Client: A glutamate juts from a strand of the bacterial spore protein SP21, just where my nanobody's CDR3 loop lies alongside it.

The target is: MRYRRLTYTYTVTTSLPPWETFARPSVPPTHAWRPDADVFETREAYTVIVDLAGVTEDEVELLLYPNALVVQGARRPPRQEADGVYHVAGIRYGPFRLEVGFASAVVAERVTAHLERGMLRIELPKVGGAR

The starting nanobody, numbered sequentially along its chain, is: QVQLVESGGGLVQPGGSLRLSCAASGISGKKYSGGWYRQAPGKQRELVARSTSRGILNYADSVKGRFTISRDNDKSTVYLQMNSLKPEDTAVYYCNIRIRLSSLGLYEDSWGQGTQVTVSS

A model of the two together, with the target as the first chain:
Amino acid sequence: MRYRRLTYTYTVTTSLPPWETFARPSVPPTHAWRPDADVFETREAYTVIVDLAGVTEDEVELLLYPNALVVQGARRPPRQEADGVYHVAGIRYGPFRLEVGFASAVVAERVTAHLERGMLRIELPKVGGAR
Amino acid sequence: QVQLVESGGGLVQPGGSLRLSCAASGISGKKYSGGWYRQAPGKQRELVARSTSRGILNYADSVKGRFTISRDNDKSTVYLQMNSLKPEDTAVYYCNIRIRLSSLGLYEDSWGQGTQVTVSS
Repeated sequence: MRYRRLTYTYTVTTSLPPWETFARPSVPPTHAWRPDADVFETREAYTVIVDLAGVTEDEVELLLYPNALVVQGARRPPRQEADGVYHVAGIRYGPFRLEVGFASAVVAERVTAHLERGMLRIELPKVGGAR
Repeated sequence: QVQLVESGGGLVQPGGSLRLSCAASGISGKKYSGGWYRQAPGKQRELVARSTSRGILNYADSVKGRFTISRDNDKSTVYLQMNSLKPEDTAVYYCNIRIRLSSLGLYEDSWGQGTQVTVSS
């Protein structure tokens, strides 16, 4: 079965982005989970949408490179009574990281981002594209 | 685009000194955070020193008292003065510049290509 409808990042990031070849850590955060995301492209821009339910603006960091975007941060688990037990613990918590590579370079000063109701939306205009 | 040119690396004897420079282009008039990282063969990259746009300085414990970060905003240059060098300081040193683009924590992140520092007896 082909995963043609899976995350765009799975099919785009088959090699390290150029910025990773210089000074990236050799050991990524060990338990970082990958948020679900969509990457949409027009002639003029990329749109990246990331599912970050339960994450606030002060818990996410966006690192922009000419041909890549890194979304990272941490999602805090809820506090629980010490003598309790989980019967199911399926929600991913702790550090997260998503890396998205772009074939076309983006215009950093025109990038916008908005987090609403746990959905992060990032608009990345391409170099040489119309607004 | 921000471009970074690192210089000042080389071979030095233990106890010696080096001064690294990171000249940044394309950041004139922008508030930025500048820092130095290093990576020895087979090791993880680590922060050495960082100077925030507000002038707050952070140092790795292993270099406190020996290394000093500074910057010249008129020249858009970040410096790392390294004194009392030890063999364990041997690594490739990378300059990093970050410019904040929005209140959401969006940063334009830029890395130099690295400059080798070798401390050997």

Consultant: That is target E61. The loop pairs with its strand through backbone hydrogen bonds to target L62 and L64. All structures and binding effects here are computed rather than measured, and may be mistaken.

Client: Binder E108, in CDR3, rests against target A108. Does E108Q tend to improve or spoil binding?

Consultant: It seems to do neither in the predictions. Glutamine keeps the same contact, so the charge probably matters little. The starting design remains the incumbent.

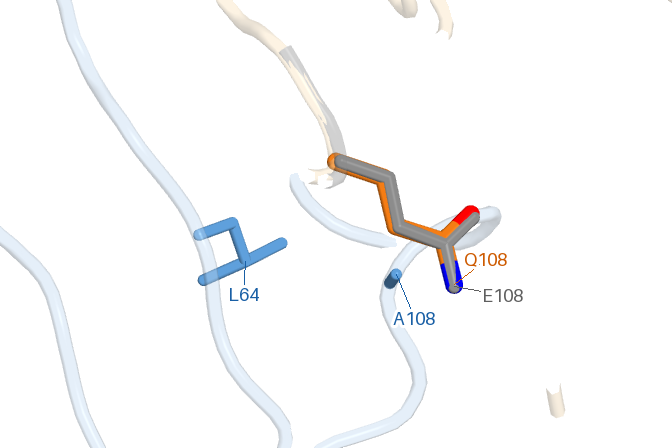
E108Q near target L64 and A108, with the old side chain gray, the new one orange and target residues blue. Dashes in these pictures mark polar contacts in a single prediction; only those that persist from model to model count as bonds in the text.

Client: Binder Y107 lies against target E61 and L63, and its backbone bonds to L62 and L64. Is Y107D an improvement or a regression?

Consultant: A large predicted regression, with no reliable pose. Aspartate likely gives up the ring's packing while putting a negative charge beside target E61.

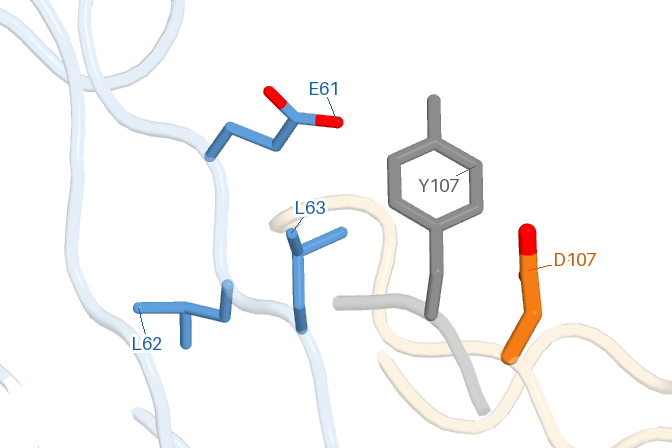
Y107D beside target E61, L62 and L63.

Client: Binder L104, also in CDR3, touches target E57, A113 and H114. What does L104M do to binding?

Consultant: It strengthens predicted binding, and this mutant becomes the incumbent. Methionine keeps target E57 and A113 and trades H114 for L115. Its flexible, unbranched chain may reach that hydrophobic residue more easily.

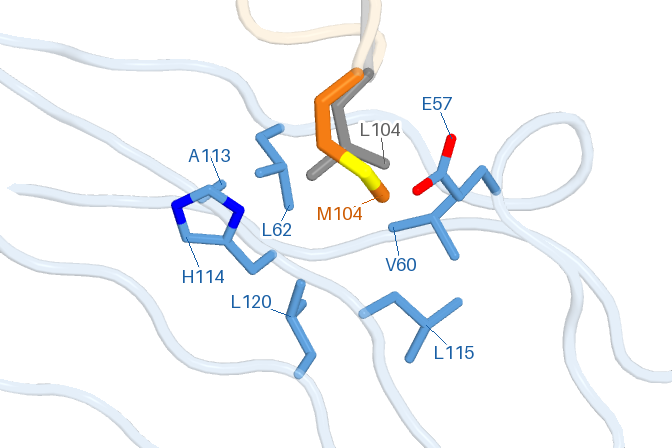
L104M among target E57, A113, H114 and L115.

Client: Binder D109 pairs its backbone with target L64, and both touches and hydrogen-bonds to Y65. Does D109E help or hurt?

Consultant: Neither, as modelled, so the incumbent stays. The pose shifts, but those contacts persist, suggesting room for a slightly longer acidic side chain.

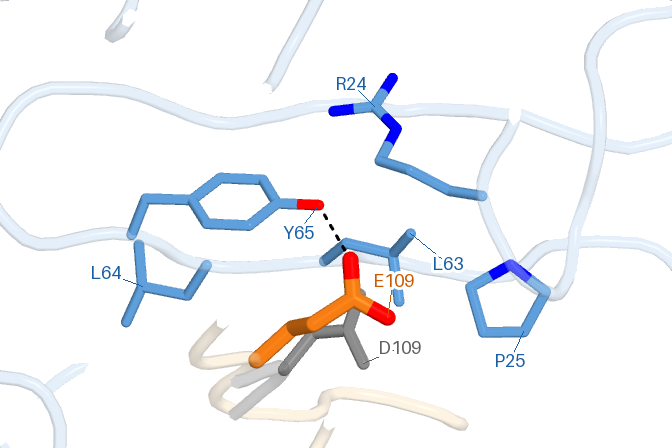
D109E near target L63, L64 and Y65.

Client: In CDR3, L101 touches target A108, L106 meets target L62 and V111, and Y107 and D109 line the strand from target E61 to Y65. Is L101I/L106R/Y107L/D109N a gain or a loss?

Consultant: A large predicted loss, leaving no dependable pose. Arginine on a hydrophobic patch and removal of the aromatic ring are both plausible causes, but the four mutations cannot be separated.

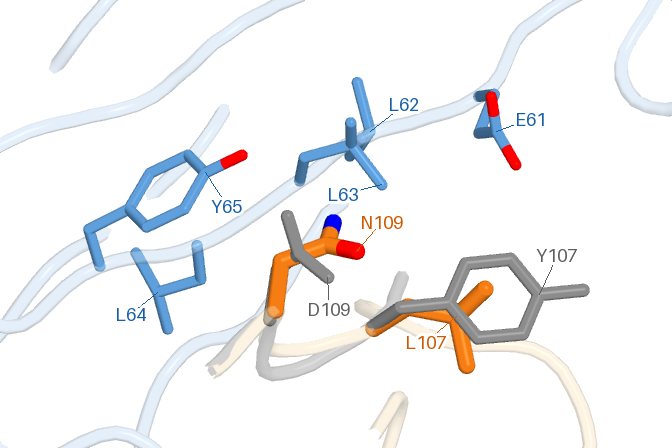
Y107L/D109N laid onto the earlier design's pose, along target E61 to Y65.

Client: What does L106F do alone, replacing the binder leucine that sits against target L62 and V111?

Consultant: It sharply weakens predicted binding, and the nanobody cannot be placed with confidence. The larger ring may be hard to seat in this version of the loop, though there are no contacts to confirm that.

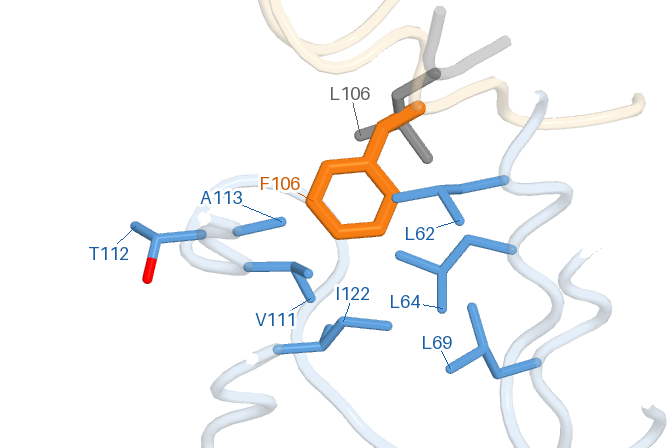
L106F among target L62, L69, V111 and I122.

Client: Does L106Y, at that same contact with target L62 and V111, improve or spoil binding?

Consultant: It is predicted to spoil it badly, again without a trustworthy pose. This loop may struggle with the bulk, and tyrosine also brings a hydroxyl to a nonpolar surface.

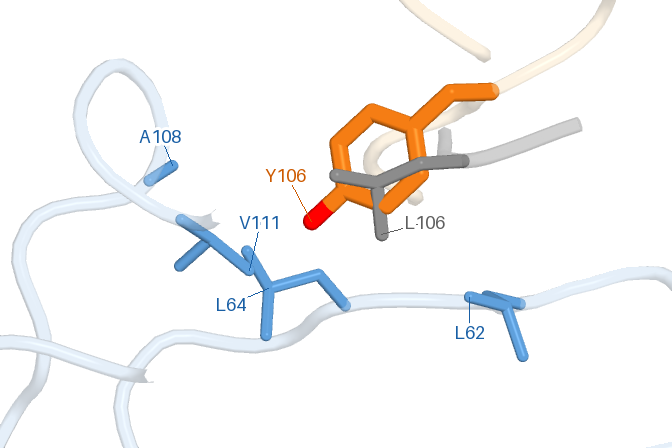
L106Y laid onto the earlier design's pose, near target L62, L64, A108 and V111.

Client: Binder R98, early in CDR3, forms a salt bridge with target E61 and leans on L63. Is R98K an improvement or a regression?

Consultant: Neither; it is predicted to perform on par, and the incumbent keeps arginine. The pose shifts, the bridge disappears and lysine only grazes target L63. That particular bridge therefore seems dispensable.

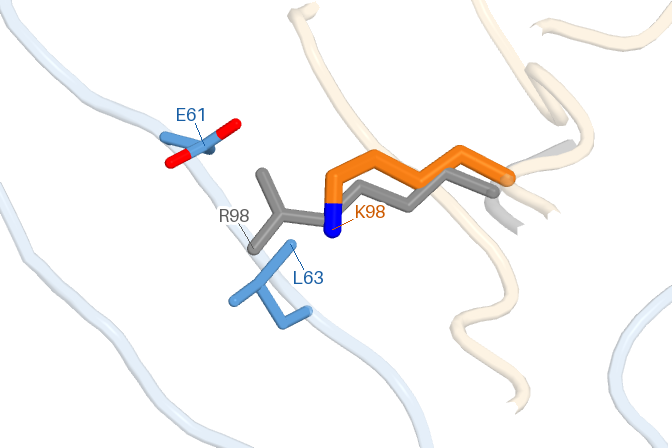
R98K beside target E61 and L63.

Client: Binder L101 and E108 both touch target A108, M104 meets target E57, A113 and L115, and L106 meets target L62 and V111. What does L101V/M104F/L106V/E108P do?

Consultant: It greatly weakens modelled binding, and no convincing pose emerges. Proline could distort the paired backbone, while the other changes could upset the hydrophobic fit. No single mutation can be blamed.

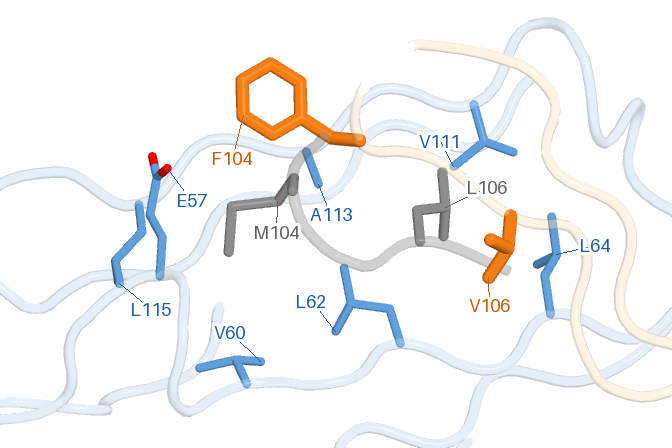
M104F/L106V laid onto the earlier design's pose, near target E57, L62, V111, A113 and L115.

Client: Does Y107F help or hurt, given that the binder's tyrosine lies over target E61 and L63?

Consultant: Apparently neither in the predictions, so tyrosine stays. Phenylalanine preserves the packing and both backbone bonds. The pose shifts, with binder framework residue R45 gaining a hydrogen bond to the backbone of target P25, which binder Y94 now touches too. Set beside Y107D, this suggests the ring matters more than its hydroxyl.

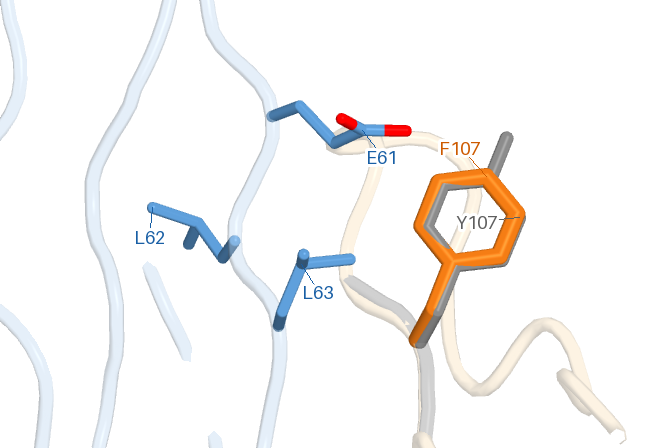
Y107F beside target E61, L62 and L63.

Client: Binder D109 bonds to target L64 and Y65. Is D109Y a step forward or back?

Consultant: A long step back in predicted binding, with no credible pose. Since glutamate is tolerated, this spot may prefer an acidic hydrogen-bond acceptor or lack room for a ring.

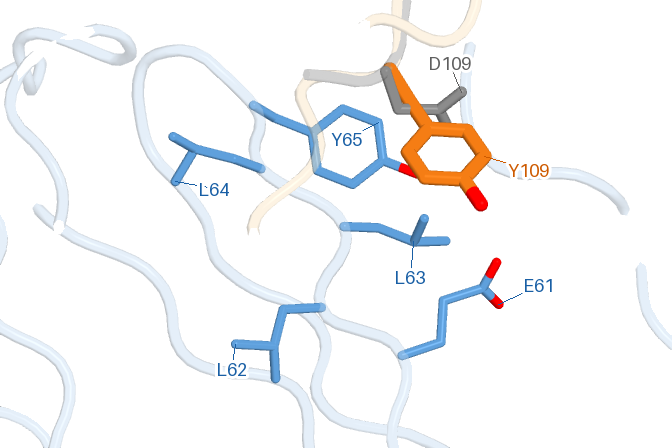
D109Y laid onto the earlier design's pose, along target E61 to Y65.

Client: Binder residues 106 to 109 together contact target E61 through Y65, plus A108 and V111. What does L106K/Y107F/E108R/D109Y do to binding?

Consultant: It is expected to weaken it severely, and the pose is unresolved. D109Y does similar damage alone and could be enough, although lysine on the hydrophobic patch may contribute. The incumbent still carries only L104M.

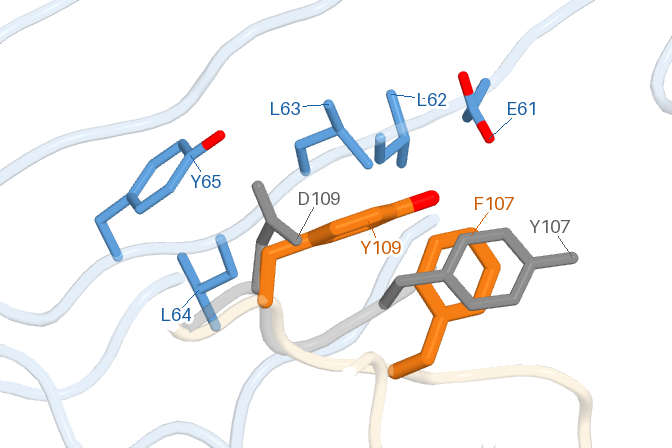
Y107F/D109Y laid onto the earlier design's pose, along target E61 to Y65.

Client: Binder G105 makes just a backbone hydrogen bond with target L62. Does G105R tend to improve or spoil binding?

Consultant: It improves predicted binding and joins L104M in the incumbent. Arginine keeps that bond, forms a salt bridge with target E61, hydrogen-bonds to the backbones of D58 and V60, and lies against D58 and E61. Binder M104 also exchanges its contact with target E57 for one with L120. The likely benefit is a long, positive side chain engaging an acidic patch that glycine cannot reach.

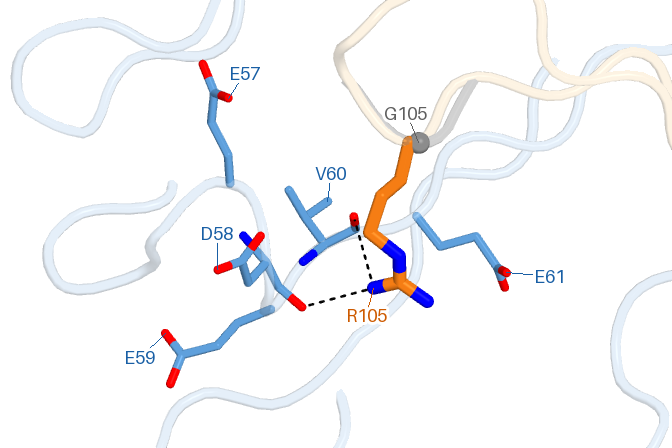
G105R beside target E57, D58, E59, V60 and E61.

Client: In this incumbent, binder D109 still bonds to target L64 and Y65. Is D109E an improvement or a regression here?

Consultant: Neither; computed binding is on par, and the incumbent is unchanged. The same contacts form, so the two acids again look interchangeable.

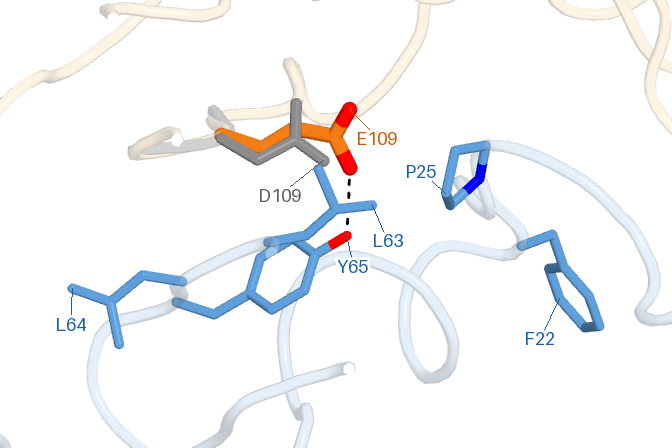
D109E near target F22, P25, L64 and Y65.

Client: Binder K30, in CDR1, only brushes target E109. Binder L106 meets target L62 and V111, binder E108 meets target A108, and binder D109 meets target L64 and Y65. What does K30R/L106F/E108Q/D109E do?

Consultant: It strengthens predicted binding, and all four mutations enter the incumbent. Binder R30 makes a salt bridge with target E109. Binder F106 keeps target L62 and V111 and adds L69, T112, A113 and I122, while the binder's Q108 and E109 retain their predecessors' contacts. Elsewhere, binder L101 gains target L64 and V111, binder M104 regains target E57, and binder R45 and Y94 lose target F22.

The new bridge and fuller hydrophobic packing may both help, but neither is isolated. L106F alone fares far worse in the earlier loop, so its fit probably depends on R105, the accompanying mutations, or both.

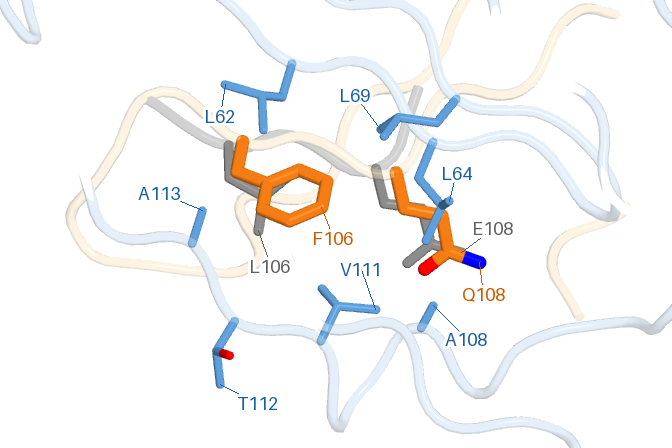
L106F/E108Q among target L62, L64, L69, A108, V111 and A113.

Client: Which design comes out best overall?

Consultant: This incumbent, K30R/L104M/G105R/L106F/E108Q/D109E, which has a confidently modelled interface and is predicted to bind far better than the start.

Its sequence is: QVQLVESGGGLVQPGGSLRLSCAASGISGRKYSGGWYRQAPGKQRELVARSTSRGILNYADSVKGRFTISRDNDKSTVYLQMNSLKPEDTAVYYCNIRIRLSSMRFYQESWGQGTQVTVSS

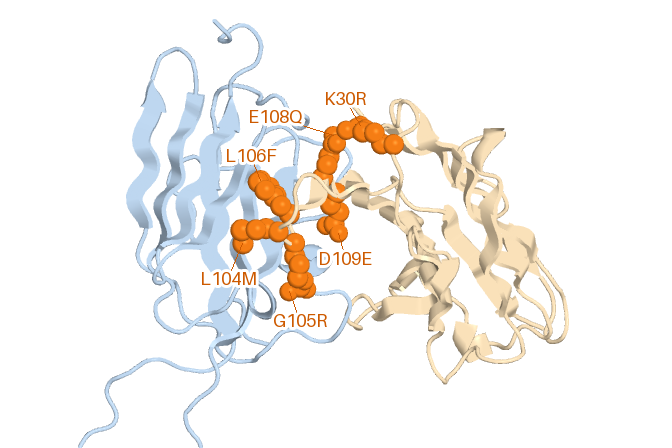
The whole final complex, with the target pale blue, the binder pale orange and side chains that differ from the start as orange spheres.

Client: What does this target want from a binder?

Consultant: The predictions favor a CDR3 whose backbone, at binder positions 105, 107 and 109, pairs with target L62 and L64. Along that stretch they favor methionine at 104 reaching toward target L115, arginine at 105 for the acidic patch around target E61, tyrosine or phenylalanine at 107 over target L63, and either acid at 109 beside target Y65.

Binder 106 suits a nonpolar side chain: leucine, or phenylalanine in the final design's setting. Arginine at binder 30 may add a useful bridge to target E109. There is more freedom at binder 98, which accepts arginine or lysine, and 108, which accepts glutamate or glutamine.

On the binder, the predictions disfavor aspartate at 107, tyrosine at 106 or 109, and phenylalanine at 106 without supporting changes. Positive charge at 106 and proline at 108 also look risky, though they appear only in combined mutants.